The target is a bacterial PIN domain-containing protein, and the sequence used here may be a single domain of it. Its binding site is a mostly helical surface where nonpolar side chains lie among charged ones.

Target sequence: MATKIVVDTSVFVSALIGSRGPSRELIRLCLKGEYQPLMGNALFCEYESVIFRDEVQAKCSLTQDEIIVLFEAFLSVNQWINIYYLWRPNLQDEADNHLIELALAGNASFIVTNNVRDFQNSELLFPALSIFKPEQIIRS

Starting design, a minibinder of 63 residues: SPDDEYAKRRLNAFAEENGLDEEDQAILRRAFEFLRSKDGGLSISDLVDKAISKFTFTISFFL

Here is the predicted structure of the unmutated complex.
Amino acid sequence: MATKIVVDTSVFVSALIGSRGPSRELIRLCLKGEYQPLMGNALFCEYESVIFRDEVQAKCSLTQDEIIVLFEAFLSVNQWINIYYLWRPNLQDEADNHLIELALAGNASFIVTNNVRDFQNSELLFPALSIFKPEQIIRS
Amino acid sequence: SPDDEYAKRRLNAFAEENGLDEEDQAILRRAFEFLRSKDGGLSISDLVDKAISKFTFTISFFL
Repeated sequence: MATKIVVDTSVFVSALIGSRGPSRELIRLCLKGEYQPLMGNALFCEYESVIFRDEVQAKCSLTQDEIIVLFEAFLSVNQWINIYYLWRPNLQDEADNHLIELALAGNASFIVTNNVRDFQNSELLFPALSIFKPEQIIRS
Repeated sequence: SPDDEYAKRRLNAFAEENGLDEEDQAILRRAFEFLRSKDGGLSISDLVDKAISKFTFTISFFL
């Protein structure tokens, strides 16, 4: 059974914009089934909101249609988690609450992000949930 | 069904010609099924062609 993870939008954006590197390798491992990425409505909406911005498209040599192809490929391997927000975590950074909620609801082992410092409080509150950069978890 | 048999033959032939391992073949099949579920207006031949094209681009990009 593949390890369950939550992939932050920043990692997917980095995979689109950059050349070969840890973010692209992480997405590749998800496509190969080495990791089981989790998706929820809030994270999906964030992905859509960010990846089609003009500044993202301008930073990569991809058309909108090509970005759609890559996004749909990633979505096709995600496990969808239905989250009912009947309670709220007591977190200071409300912008990242949806990642923590998704990870907890889906029993993810860790969140992968390029912005690890944004999650310092969550590591204190939920010590069983680790926060890593892509380069920390890609296989050798 | 005849459409399912056709798609299976085409995807298997592509996988064989390109030496796809089991994991890559699974990715190709998932891309086809995802596309088929979203695009009811295309013939089965067009769906297979599109799935192969999207798969090839995706693998080339993330390699």

One part of the site includes the target's Leu16, Ile27 and Leu31, along with the basic Arg20, Arg24, Arg28 and Lys32. The other includes Leu62, Val69, Leu70, Ala73 and Val77, along with the acidic Glu66 and Glu72. The starting design met this surface with its second and third helices and its last residue. Every structure and binding outcome here was computed, and none was measured. Each variant was made from the best design so far and compared with it.

When Asp21Glu was applied to the binder, predicted binding stayed flat. Asp21, in a loop, had only grazed the target's Lys32, and the longer glutamate found no steady partner. The substitution kept the charge at a position that was doing little, and it was not carried forward.

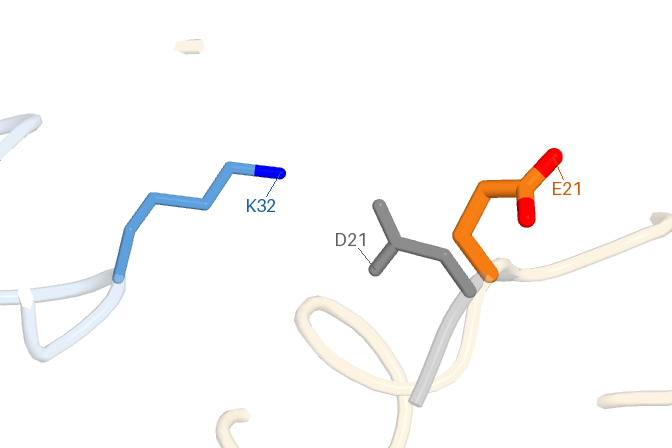
Asp21Glu beside the target's Lys32, with the old side chain in gray, the new one in orange and the target in blue. Only one of the repeated predictions is pictured each time, with dashes for its possible hydrogen bonds; some don't hold up in repeat predictions, and the text doesn't count them.

With Asp24Tyr, in the second helix, the variant was predicted to match the best design so far as a binder of the target. The aspartate had formed a salt bridge with the target's Lys32, which the neutral tyrosine only brushed. That charge pair therefore seemed dispensable, but nothing was gained and Asp24 stayed.

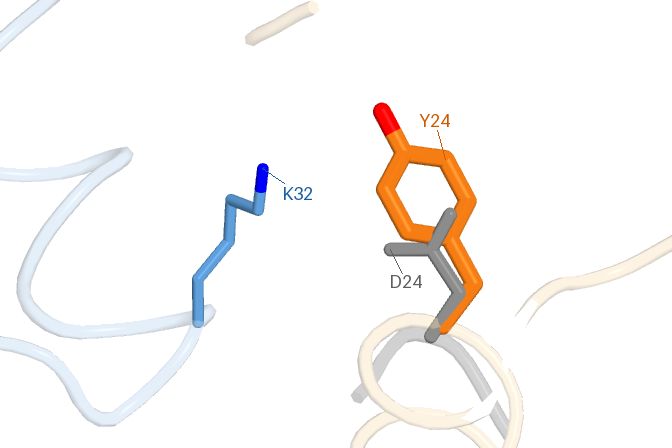
Asp24Tyr on the binder, with the target's Lys32.

Once Phe57His was made in the third helix, predicted recognition of the target deteriorated sharply. Phe57 had rested against the target's Glu66, Val69 and Leu70, whereas the variant could not be placed on the target with confidence. Histidine's smaller, more polar ring was probably a poor partner for the valine and leucine. Phe57 was retained.

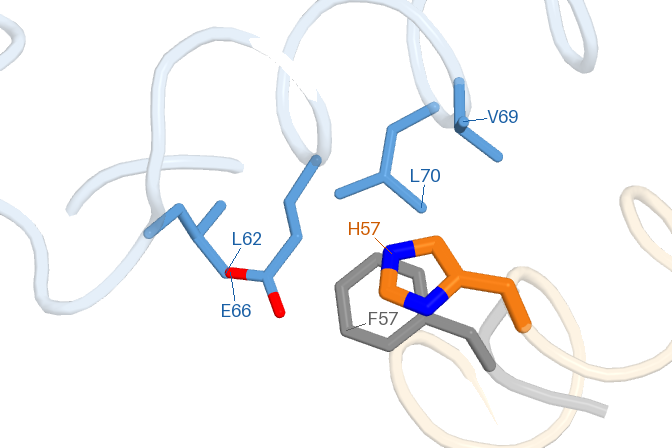
Phe57His among the target's Leu62, Glu66, Val69 and Leu70.

Arg30Leu, in the second helix, was expected to leave the binder holding the target less tightly. Arg30 had lain against the target's Val77 and donated a hydrogen bond to the backbone of its Leu31. No reliable arrangement emerged for the leucine variant, which was dropped. A shorter, branched side chain may have lacked the reach or the charged tip that suited this spot.

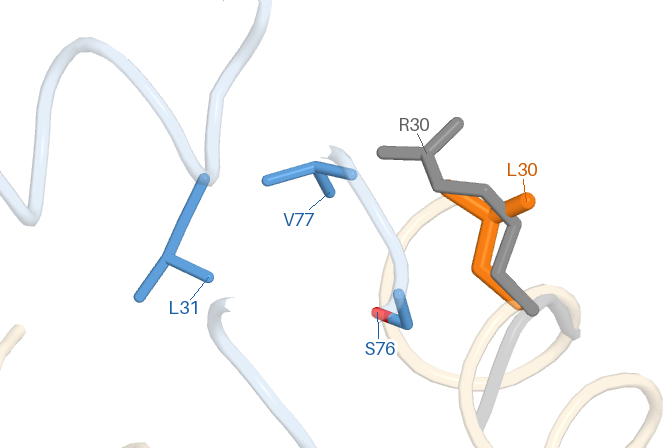
Arg30Leu near the target's Leu31, Ser76 and Val77.

When Phe61Trp was applied to the third helix, predicted binding went down. Phe61 had nestled among the target's Leu16, Arg24, Leu62 and Leu70, with its backbone hydrogen-bonded to Arg24. The variant's placement was uncertain, so the cause could only be inferred: tryptophan's fused rings may have been too bulky for that space. The substitution was set aside.

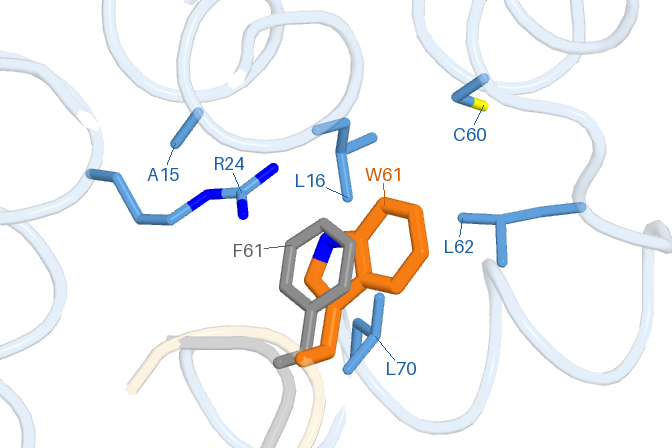
Phe61Trp with target residues including Leu16, Arg24, Leu62 and Leu70.

With Ile27Phe, in the binder's second helix, the best design so far was outperformed in predicted binding. The isoleucine had touched the target's Leu31 and Lys32. Phenylalanine kept Leu31 and reached Ala73 and Val77, spanning nonpolar residues from both parts of the site, while the binder's Phe62 gained a contact with the target's Arg28. A better hydrophobic fit plausibly contributed, and this variant became the best design so far.

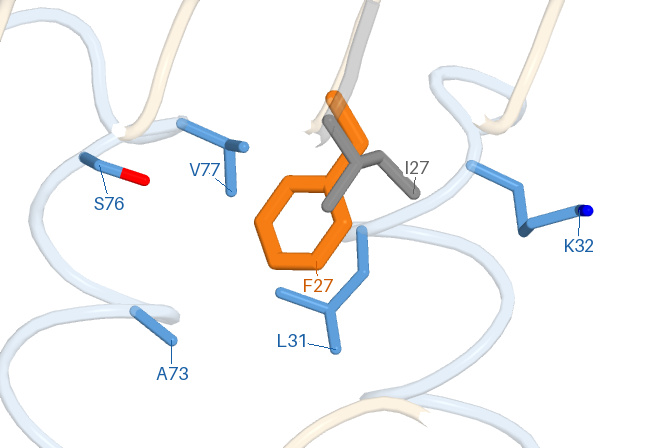
The binder's Ile27Phe with the target's Leu31, Lys32, Ala73, Ser76 and Val77.

After Phe57Ile was made, modelled recognition of the target became far poorer. The ring that had covered the target's Glu66, Val69 and Leu70 was gone, and no dependable complex was obtained. Isoleucine is nonpolar too, which suggested that this position needed the size or flat face of the ring as well as its hydrophobicity. The phenylalanine stayed.

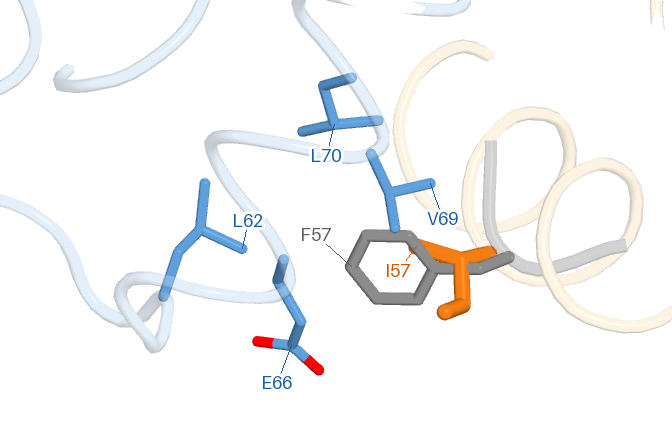
Phe57Ile beside the target's Leu62, Glu66, Val69 and Leu70.

Lys38Arg, in the second helix, was predicted to leave the binder attached about as tightly as before. Lys38 had made a salt bridge with the target's Glu72, while arginine, despite carrying the same charge, made only a glancing contact. Losing the bridge had little apparent cost, perhaps because the binder's Lys54 also paired with Glu72. Lys38 was kept.

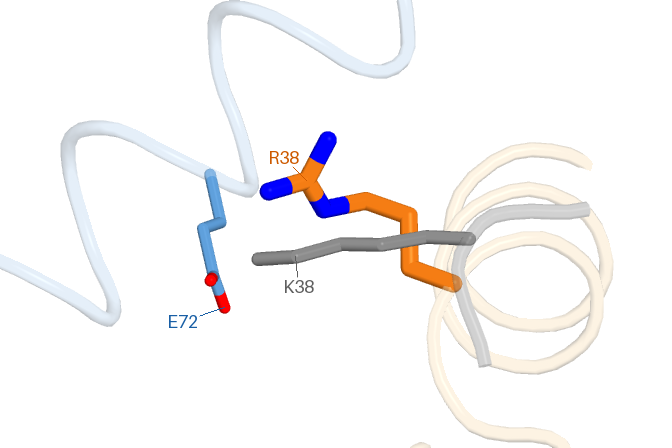
Lys38Arg on the binder, with the target's Glu72.

When Phe62Ala was applied to the third helix, predicted binding fell steeply. Phe62 had sat against the target's Ile27, Leu31 and Leu70 as well as its Arg24 and Arg28. Alanine's methyl group could fill little of that space, and the variant had no well-defined position on the target. The large side chain appeared to be a main anchor and was retained.

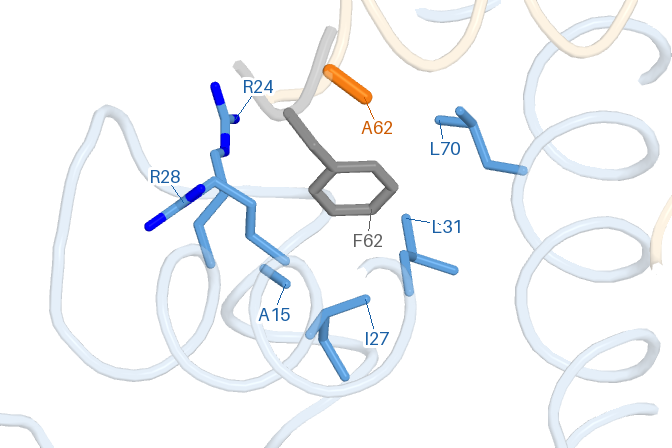
Phe62Ala, laid onto the earlier design's pose, with the target's Ala15, Arg24, Ile27, Arg28, Leu31 and Leu70.

With Phe61Tyr, the best design so far was matched in computed binding. Tyrosine kept the ring's contacts with the target's Arg24, Leu62 and Leu70, and exchanged packing against Leu16 for a hydrogen bond to that residue's backbone. Its own backbone bonded to Arg24, and the binder's neighbouring Phe62 traded the target's Arg28 for Ala15. There seemed to be room for a hydroxyl but no net benefit from it, so Phe61 remained.

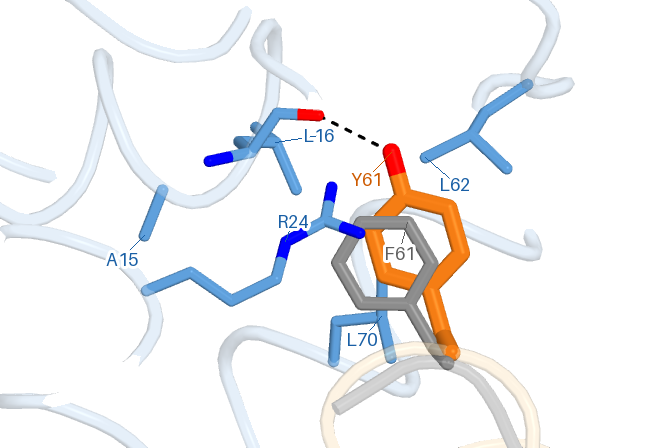
Phe61Tyr among the target's Ala15, Leu16, Arg24, Leu62 and Leu70.

Once Phe57Lys was made, recognition of the target was predicted to deteriorate greatly. A lysine might in principle have paired with the target's Glu66, but no trustworthy bound structure emerged. A flexible, charged chain was probably no replacement for a ring lying across the target's Val69 and Leu70, and the variant was discarded.

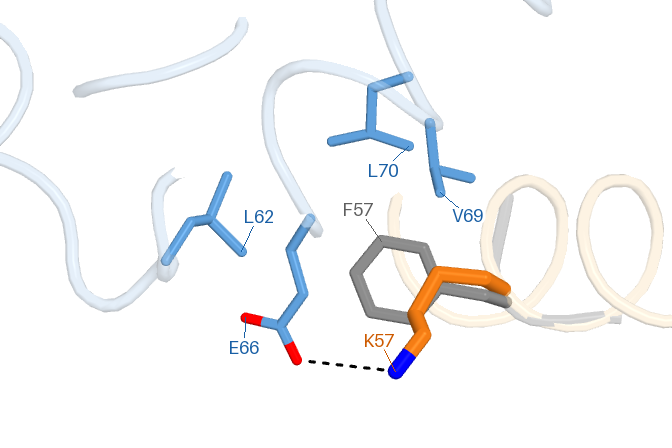
Phe57Lys with the target's Leu62, Glu66, Val69 and Leu70.

Phe57Tyr was expected to leave the binder holding the target about as tightly. Tyrosine met the same target residues as phenylalanine, namely Glu66, Val69 and Leu70, although the binder's Phe62 lost touch with the target's Arg28. This pointed to the six-membered aromatic ring as the feature that mattered, with the hydroxyl merely tolerated. The substitution was not adopted.

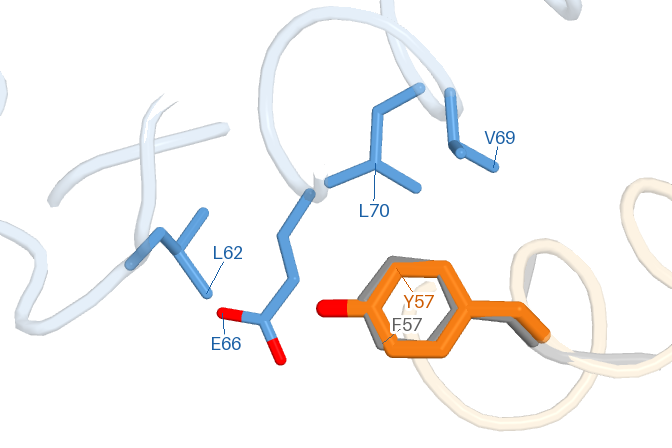
Phe57Tyr near the target's Leu62, Glu66, Val69 and Leu70.

When Phe27Lys was applied to the binder, predicted binding went down by a wide margin. Phe27 had been in contact with the target's Leu31, Ala73 and Val77, none of whose side chains can compensate a charge. The lysine variant could not be positioned reliably, consistent with the cost of bringing a charged group onto a nonpolar patch. Phe27 stayed.

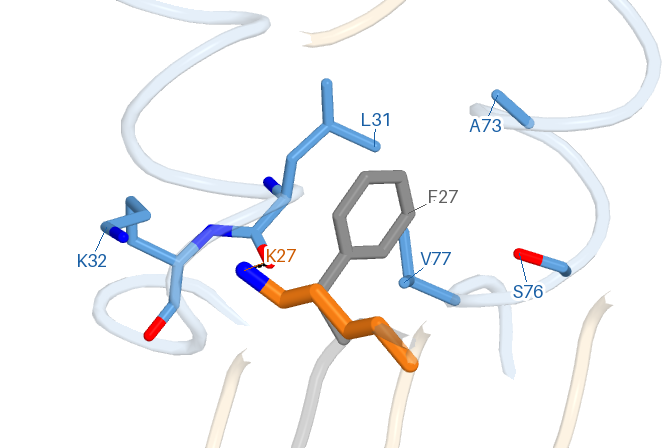
The binder's Phe27Lys with the target's Leu31, Lys32, Ala73, Ser76 and Val77.

With Phe57Leu, the best design so far remained much the better predicted binder and was kept. The ring's packing against the target's Glu66, Val69 and Leu70 gave way to an uncertain complex. Leucine branches at a different carbon from isoleucine yet fared similarly, which strengthened the inference that an aliphatic side chain could not stand in for the ring here.

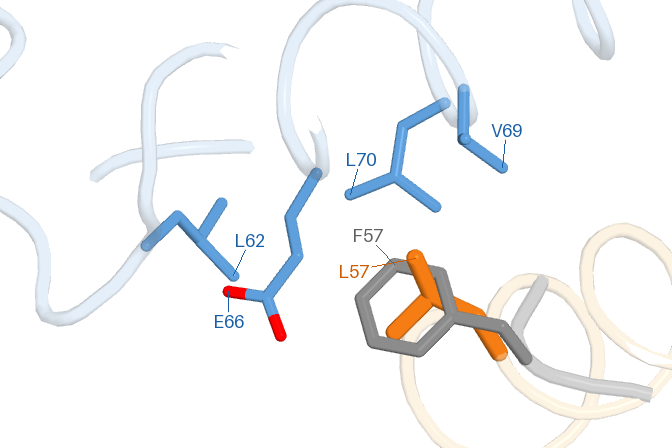
Phe57Leu alongside the target's Leu62, Glu66, Val69 and Leu70.

After Phe27Leu was made in the binder, modelled recognition of the target continued essentially unaltered. Leucine held on to the target's Leu31 but no longer reached Ala73 or Val77. Those contacts therefore could not fully explain phenylalanine's earlier advantage over isoleucine. Leucine and phenylalanine both lack isoleucine's branch next to the backbone, and may have sat more comfortably at this helical position. Phe27 was carried on.

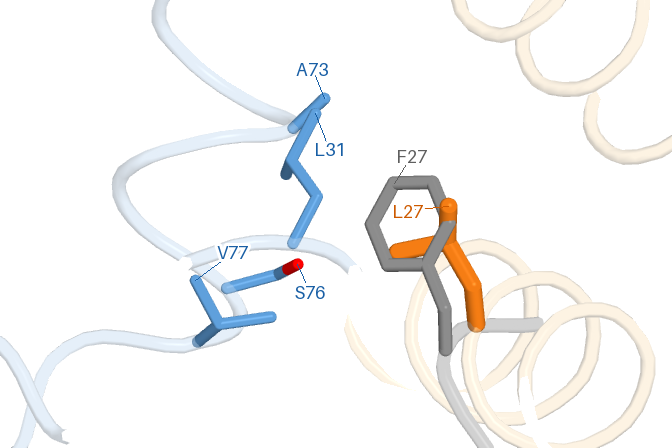
The binder's Phe27Leu with the target's Leu31, Ala73, Ser76 and Val77.

Arg30Lys was predicted to leave the binder gripping the target far more tightly. In the best design so far, Arg30 lay against the target's Val77 and no longer showed its initial hydrogen bond to Leu31. Lysine also lay against Val77, so the contacts did not explain the gain. Taken with the leucine result, it suggested a preference for a long, positively charged side chain with a compact tip. This variant became the best design so far.

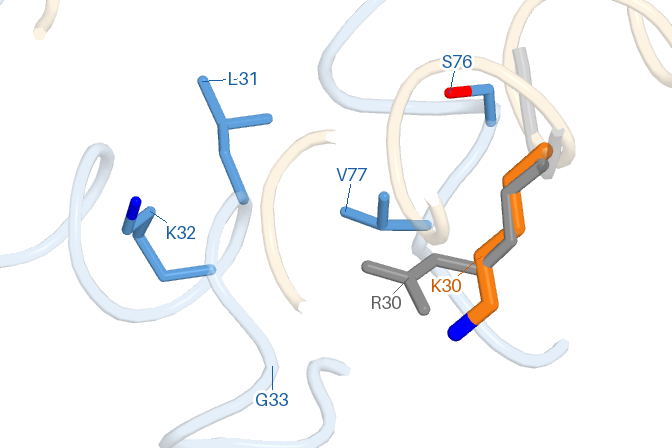
Arg30Lys beside the target's Leu31, Lys32, Gly33, Ser76 and Val77.

When Leu63Asn was applied to the binder's last residue, predicted binding went up. Leu63 had by then been leaning on the target's Arg28, whereas Asn63 made a backbone hydrogen bond to the target's Arg20. Leucine had made such a bond in the starting design, so it was not unique to asparagine. A small polar residue may simply have suited a chain end lying among arginines. The substitution was kept.

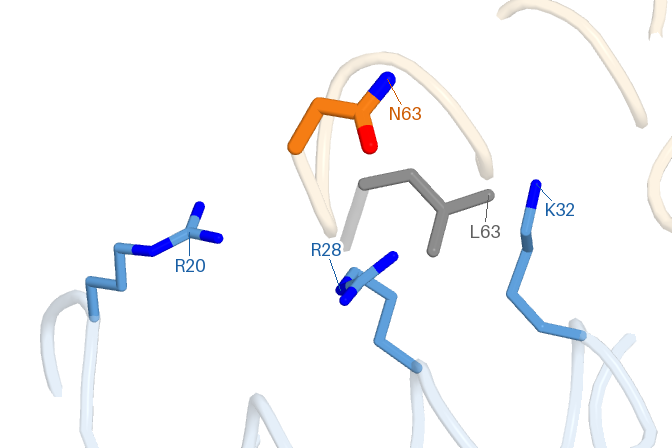
Leu63Asn with the target's Arg20, Arg28 and Lys32.

The best design overall carried Ile27Phe, Arg30Lys and Leu63Asn. It was predicted to bind far better than the starting design, and its interface was modelled with confidence.

Final sequence: SPDDEYAKRRLNAFAEENGLDEEDQAFLRKAFEFLRSKDGGLSISDLVDKAISKFTFTISFFN

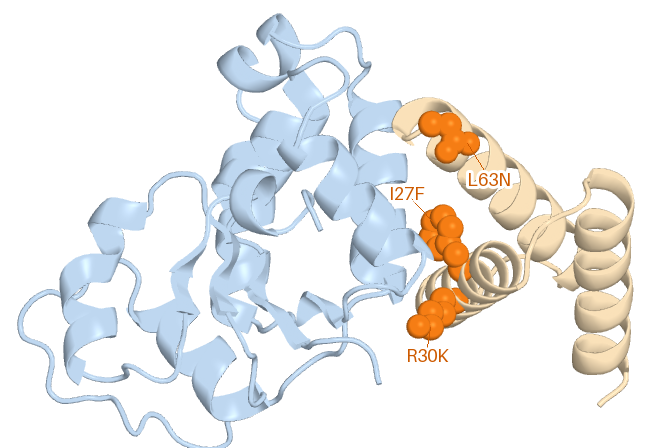
The whole final complex, with the target in pale blue, the binder in pale orange and the side chains that differ from the start as orange spheres.

Against this target, the predictions favored a binder that covered the nonpolar residues of the site with large hydrophobic side chains at positions 27, 57, 61 and 62. Binder position 57, over the target's Val69 and Leu70, called for phenylalanine or tyrosine. The same two residues served at position 61, near the target's Leu62 and Leu70, and position 62 did far better with phenylalanine than with alanine. Binder position 27, against the target's Leu31, did best with phenylalanine or leucine. The binder's Phe34 and Thr58 also packed against the target but were never varied.

Around that core, the predictions favored polar residues, especially lysine at binder position 30 and also asparagine at 63. In the final model the binder's Asp21 and Asp24 paired with the target's Lys32, and its Lys38 and Lys54 with the target's Glu72, although the substitutions tried at 21, 24 and 38 made little difference. The choices to avoid in the binder, by these predictions, were histidine, lysine or an aliphatic side chain at 57, tryptophan at 61, alanine at 62, lysine at 27 and leucine at 30.